# Replacements in a minibinder facing an Aeromonas caviae cupin protein

An arginine, able to offer both a charged tip and a long aliphatic stem to a partner, stands near the start of the helix that ends the target sequence. The target is a cupin domain-containing protein from Aeromonas caviae, possibly one domain of it, and the binder has 72 residues.

Target sequence: MSCLHPSYPQGHFTALHCHPHAQYCYLHDGGGIITGRGEGELLMAGKICFIPAGWEHEFRVLRRSRLSLLYVPTSARTAFGPLQASTLLAGLFARLPELAEGEVKGAYLTVLGQELERADPLAARIPLTGELDPRLLRVLDRVC

Starting binder: SKYEGMTKAELKEYFGRTIPNATEQFNNVMNALIKNNPGGSSALQKMLKFATKLLPEEVKESKELLKRLLAQ

Backbone model:
Amino acid sequence: MSCLHPSYPQGHFTALHCHPHAQYCYLHDGGGIITGRGEGELLMAGKICFIPAGWEHEFRVLRRSRLSLLYVPTSARTAFGPLQASTLLAGLFARLPELAEGEVKGAYLTVLGQELERADPLAARIPLTGELDPRLLRVLDRVC
Amino acid sequence: SKYEGMTKAELKEYFGRTIPNATEQFNNVMNALIKNNPGGSSALQKMLKFATKLLPEEVKESKELLKRLLAQ
Repeated sequence: MSCLHPSYPQGHFTALHCHPHAQYCYLHDGGGIITGRGEGELLMAGKICFIPAGWEHEFRVLRRSRLSLLYVPTSARTAFGPLQASTLLAGLFARLPELAEGEVKGAYLTVLGQELERADPLAARIPLTGELDPRLLRVLDRVC
Repeated sequence: SKYEGMTKAELKEYFGRTIPNATEQFNNVMNALIKNNPGGSSALQKMLKFATKLLPEEVKESKELLKRLLAQ
């Protein structure tokens, strides 16, 4: 398991791609939209989204955002979508970017991996196909 | 990547994407927010407020139902 903690400016766009490892996305601050295969997830602060291995997606940043991206070699999950963020998960993610590389960060990632595999999926995903209307993007920016 | 050489438009076409109109996009976002926040969250109220301002014709049919749900 590895992690990145990117910061993206408003309007950042990561074009359609996939990767061989499954991915958990956690939004610390800001807002964005992950889309792929006719589905979408509005990612708001405190939310978690799972992206399966090999699942093609793009990412659009609606306002300046800070994320944690966890890449896992294996997962029992097969479906794209949002997960319930327990108080424990939120606390672990809040600390993770502050940790230096080493044994303590490795322990946090181990616990995060187990808790993420236990997290319940949320019931609804947004059926978003194609480019979003610019006016709707403005609305979402004001809500996030 | 196996998608090297394809444009962004070609990749969207490849995965069978369609471009829904703004009304459908708004309704899909609102339905997801309602399902995930059944008690009239501030996010739903802000969506109604700003969408009424920025997308008035596109949200016209959904606006009255959403106002009733949020007035609880």

That arginine, target R135, begins in a salt bridge with binder E58. The binder's second helix lies against target R135 to V143, while its first follows the preceding loop, from target A124 to D133. All structures and changes in binding here are computed predictions, not laboratory measurements.

Each design is compared with the template, the best sequence so far, and every replacement is in the binder.

## Design 1

K12->V/F15->M/F50->V comes out behind the starting template in the prediction. Binder F50, on the second helix, originally rests against target V139 and R142, whereas K12 and F15 have no persistent target contact. Valine offers less reach than phenylalanine, but the variant cannot be placed reliably, so the cause stays open.

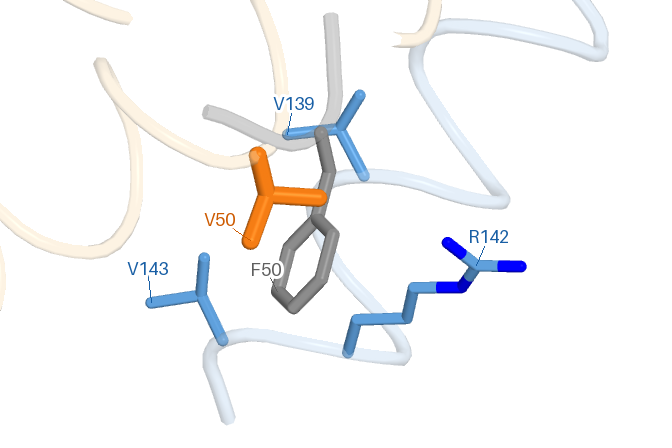
F50->V near target V139, R142 and V143, with the old side chain gray, the new one orange and target residues blue. Each close-up shows one of several predicted models, with close polar atoms joined by dashes; a bond that most other predictions lack is treated as absent in the text.

## Design 2

With Y3->V/F15->L/L54->V, the prediction falls behind the template. Of these binder residues, only L54 starts in steady contact, leaning on target R138 and V139. The new binding mode is uncertain, and shrinking the aromatics at 3 and 15 could also disturb the binder's own fold.

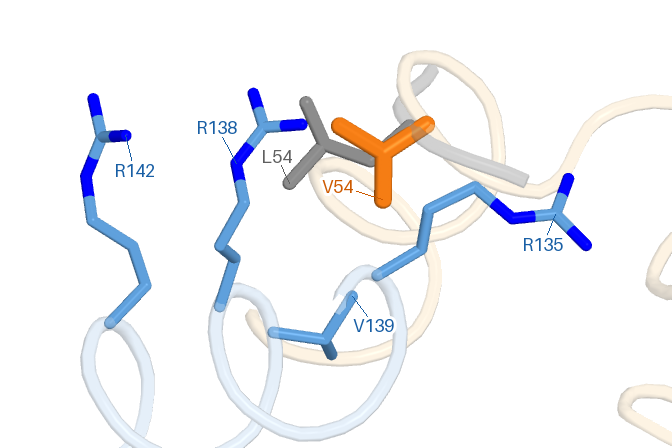
L54->V with target R135, R138, V139 and R142.

## Design 3

F15->M/F50->M trails in the prediction. Flexible methionine replaces the flat ring that covers target V139 and R142, as well as the first-helix ring that makes no steady contact. No dependable complex emerges to show which replacement matters.

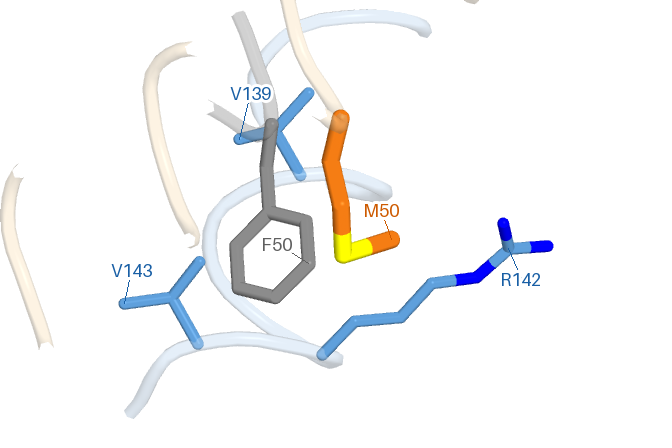
F50->M beside target V139, R142 and V143.

## Design 4

Q25->L comes out behind in the prediction. Binder Q25, on the first helix, hydrogen-bonds to the backbone of target E131 and D133 while nestling against L132 and L136. Leucine could supply nonpolar contact but has no side-chain hydrogen bonds to offer. The variant's placement is unresolved, yet this lone replacement suggests that the amide matters.

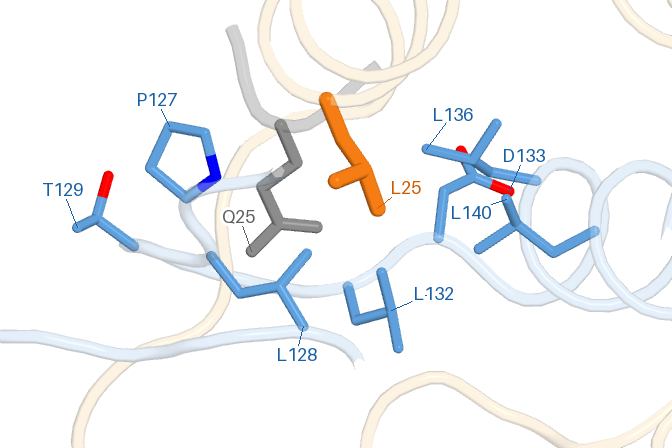
Q25->L among target P127, L128, T129, L132, D133, L136 and L140.

## Design 5

The prediction puts A32->R/F50->L behind the template. Binder A32 fits against I126 in the target loop, where a long, charged arginine may be hard to accommodate. Leucine also removes the ring lying over target V139 and R142. Without a trustworthy arrangement, neither explanation can be singled out.

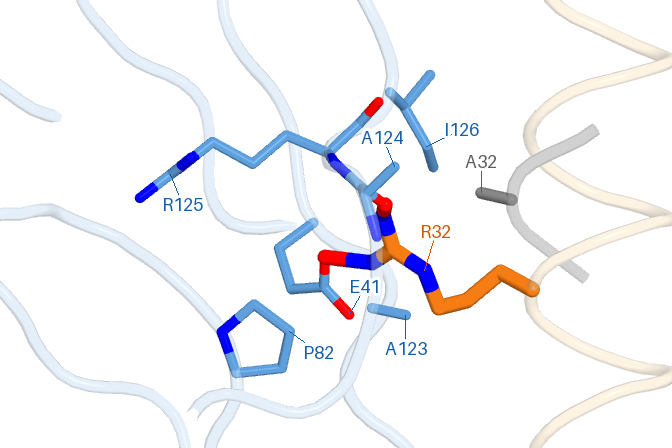
A32->R near target E41, P82, A123, A124, R125 and I126.

## Design 6

L54->V, on its own, finishes behind in the prediction. The original leucine meets target R138 and V139, while the variant finds no well-defined position. Valine branches close to the backbone and is less comfortable in helices, which may be its drawback here. The starting sequence remains the template.

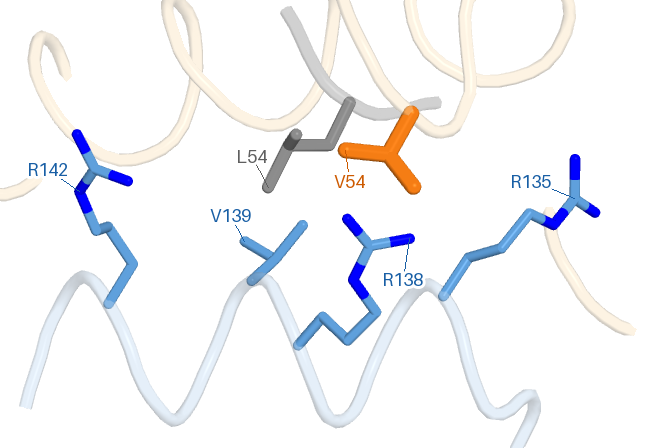
L54->V opposite target R135, R138, V139 and R142.

## Design 7

F50->K/L55->M/P56->K comes out far ahead in the prediction and becomes the template. The binder shifts on the target. Where F50 lay against target V139 and R142, K50 hydrogen-bonds to the R142 backbone and touches V143. Lysine plausibly suits this helix end, where backbone carbonyls are exposed. M55 meets target V139 instead of R135 and L136. Position 56 has no steady contact either way, though removing proline may regularize the second helix.

Elsewhere, binder T18 gains a hydrogen bond to target R135, Q25 reaches L128 and F26 reaches L136. Binder M47 leaves target V139 and L140, and A51 also leaves V139. The gain belongs to the three replacements together.

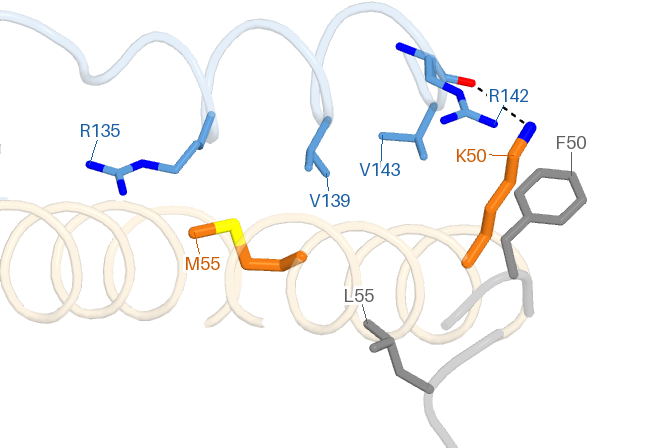
F50->K/L55->M with target R135, V139, R142 and V143, the old binder superimposed on the new pose.

## Design 8

F26->A drops behind the new template in the prediction. The first-helix phenylalanine covers target L136 and V139, but alanine only grazes L136, and binder A51 loses target V143 too. This hydrophobic patch appears to need a side chain large enough to reach it.

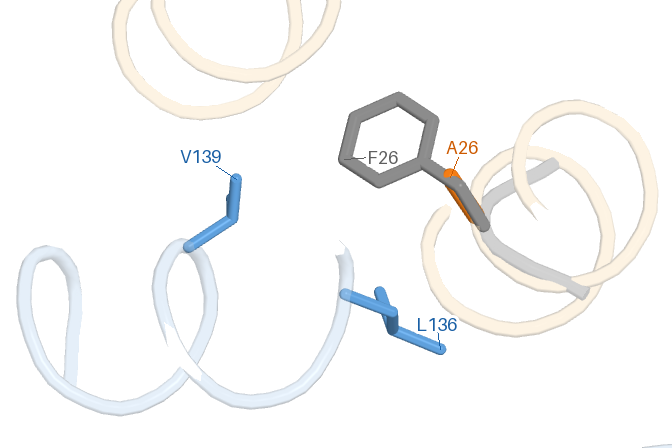
F26->A facing target L136 and V139.

## Design 9

For T18->W/M55->Y, the predicted result is behind the template. Binder T18 hydrogen-bonds to target R135 through both side chain and backbone, while tryptophan merely rests against D133 and R135. Y55 keeps methionine's contact with target V139. Binder Q25 loses target L128 and L136, and F26 loses V139, so the added bulk may unsettle the surrounding fit.

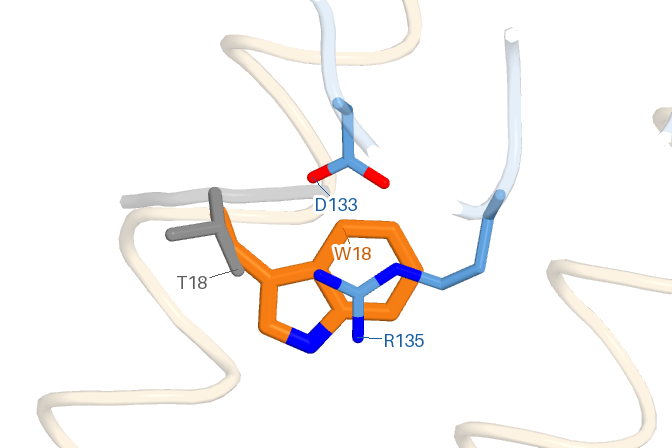
T18->W next to target D133 and R135.

## Design 10

Q25->R/F26->Y lands far behind in the prediction. In the template, binder Q25 bonds to the target loop backbone amid L128, L132 and L136, and F26 covers L136 and V139. Arginine brings length and charge to this snug site, and tyrosine adds a hydroxyl near nonpolar residues. Either could be costly, but the modelled complex is too uncertain to tell.

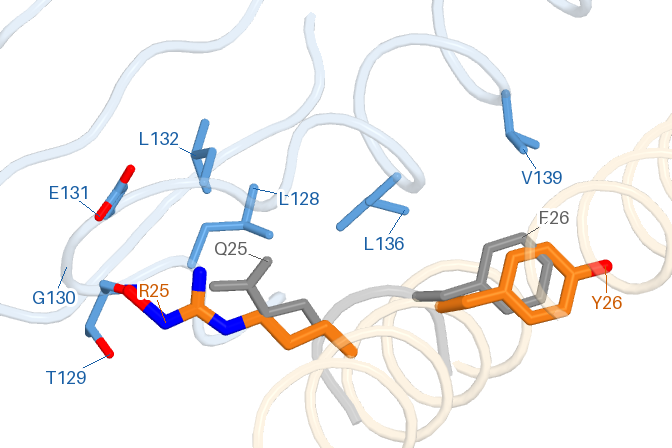
Q25->R/F26->Y with target L128, T129, G130, E131, L132, L136 and V139.

## Design 11

The prediction leaves I19->Q/N28->V/A51->L far behind. Binder N28 lies against target P127 and hydrogen-bonds to its backbone, which valine's side chain cannot do. Leucine may crowd the spot where A51 meets target V143, while I19 only brushes R135. The variant has no reliable placement, so these remain possibilities.

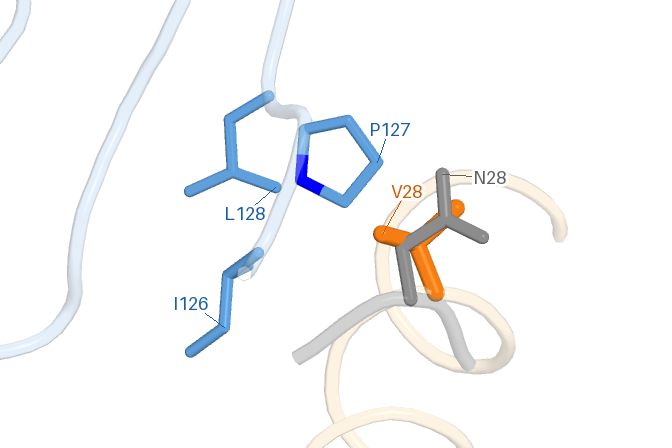
N28->V alongside target I126, P127 and L128.

## Design 12

N21->D/A32->S comes out behind in the prediction. Binder position 21 makes no lasting contact in either form, and serine still touches target I126. Binder N36, however, gives up its packing and backbone hydrogen bond with target A124 and bonds to E41, while F26 loses V139. A small change may thus disturb how the first helix follows the loop.

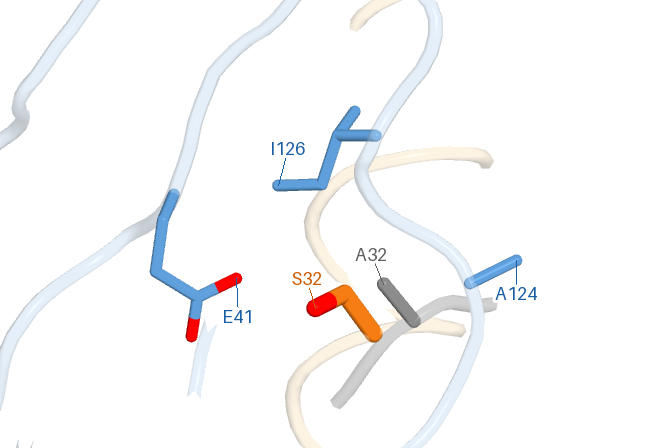
A32->S near target E41, A124 and I126.

## Design 13

K12->I/L54->A moves ahead in the prediction and is carried forward as the template. Binder L54 touches target V139 and R142, whereas alanine keeps only V139. Position 12 remains without steady contact. Binder M55 gains target R135, F26 loses V139, and K2 approaches the like-charged R138.

These contacts do not clearly explain the gain. Alanine favors helices more than the valine tried earlier, on a different template, but I12 could equally be responsible.

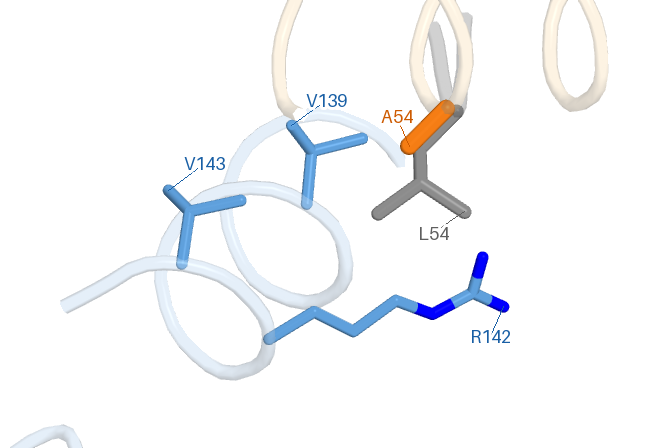
L54->A with target V139, R142 and V143.

## Design 14

K50->E/E58->R falls far behind in the prediction. Both second-helix charges are reversed. Glutamate cannot donate the hydrogen bond that K50 makes to the target R142 backbone. Arginine replaces a glutamate that lies against target R135 and forms a salt bridge with R138. Repulsion is a reasonable inference, although the variant never settles convincingly on the target.

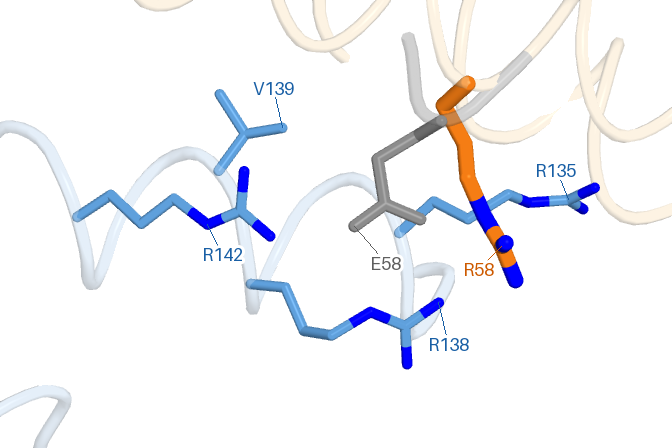
E58->R with target R135, R138, V139 and R142, the variant overlaid on the earlier design's pose.

## Design 15

With Y14->W/Q25->E, the design comes out far behind in the prediction. Tryptophan makes fuller contact with target P134 and R135 than tyrosine does. E25 keeps target L132, L136 and the D133 backbone bond, but loses L128 and the backbone bonds to T129 and E131. Unlike glutamine, charged glutamate cannot donate hydrogen bonds, which may account for this.

Binder N28 also loses its bond to target P127 and M55 leaves R135. These losses come alongside a new contact between binder M47 and target M44, and the withdrawal of K2 from R138.

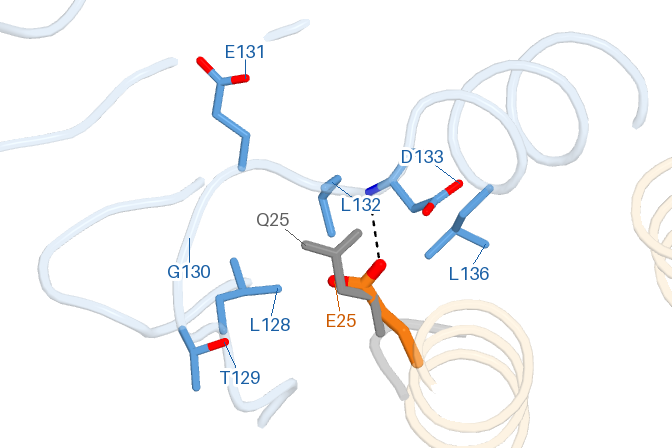
Q25->E among target L128, T129, G130, E131, L132, D133 and L136.

## Design 16

L44->F comes out ahead in the prediction and becomes the template. Neither side chain at this second-helix position holds a steady target contact. Even so, binder F26 regains target V139, V29 reaches L128 and S62 meets R135. The effect seems indirect, perhaps because the larger ring adjusts packing within the binder.

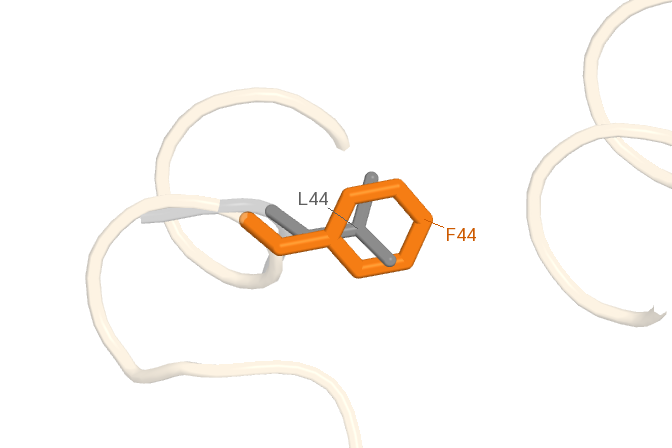
L44->F, with no target residue near enough to be drawn.

## Design 17

E57->I/E58->D ends far behind in the prediction. D58 preserves both the contact with target R135 and the salt bridge to R138, while I57 loses glutamate's glancing touch on R142. Binder K50 loses its backbone bond to target R142 and its contact with V143. The shorter acid or the branched isoleucine may shift the second helix, and keeping the salt bridge is evidently insufficient.

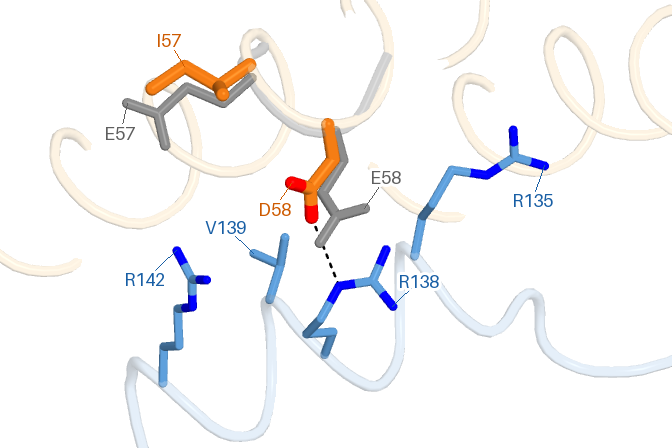
E57->I/E58->D opposite target R135, R138, V139 and R142.

## Design 18

The prediction places A22->L/N36->H/A54->L far behind. L22 extends alanine's contact with target D133 to R135 and L136, L54 regains R142, and binder M55 picks up L136. Histidine touches target P82 and L122 but lacks asparagine's contact with A124 and its backbone bonds to A123 and A124.

Binder T18 also loses its backbone bond to target R135, F26 loses V139, and K2 moves away from R138. The extra packing apparently fails to compensate for the lost hydrogen bonds.

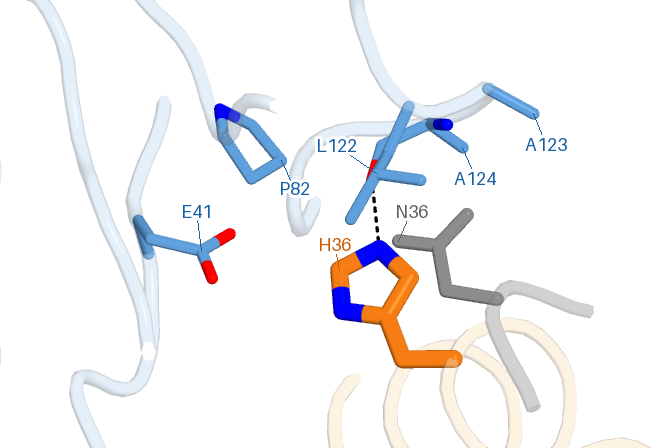
N36->H near target E41, P82, L122, A123 and A124.

## The resulting binder and what the target favors

Design 16 is the best overall, far ahead of the start in the prediction and with a confidently modelled interface. It carries K12->I/L44->F/F50->K/L54->A/L55->M/P56->K.

Final binder: SKYEGMTKAELIEYFGRTIPNATEQFNNVMNALIKNNPGGSSAFQKMLKKATKAMKEEVKESKELLKRLLAQ

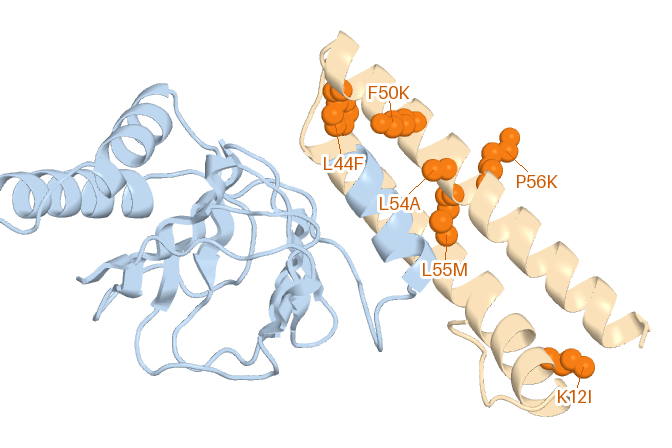
The whole final complex, with the target pale blue, the binder pale orange and side chains that differ from the start as orange spheres.

Along the target loop, the predictions favor amides that bond to exposed backbone: binder Q25 to target E131 and D133, N28 to P127, and N36 to A123 and A124. Compact nonpolar V29 and A32 cover target I126. The case is strongest for Q25, since every design replacing it falls behind, including leucine alone.

Along the target helix, they favor a large hydrophobic residue at binder 26 over L136 and V139, with A54 and M55 against V139, and M47 and A51 against V143. Polar partners flank this patch: binder T18 and S62 bond to target R135, E58 pairs with R138, and K50 reaches the R142 backbone. Phenylalanine at binder 44 appears to help indirectly.

The predictions argue against shrinking F26 and, on the starting template, against valine at 54. More tentatively, because those replacements come in groups, they disfavor reversing the charges at 50 and 58, adding bulk at 18, 22, 32 or 51, and trading backbone hydrogen bonds for extra packing.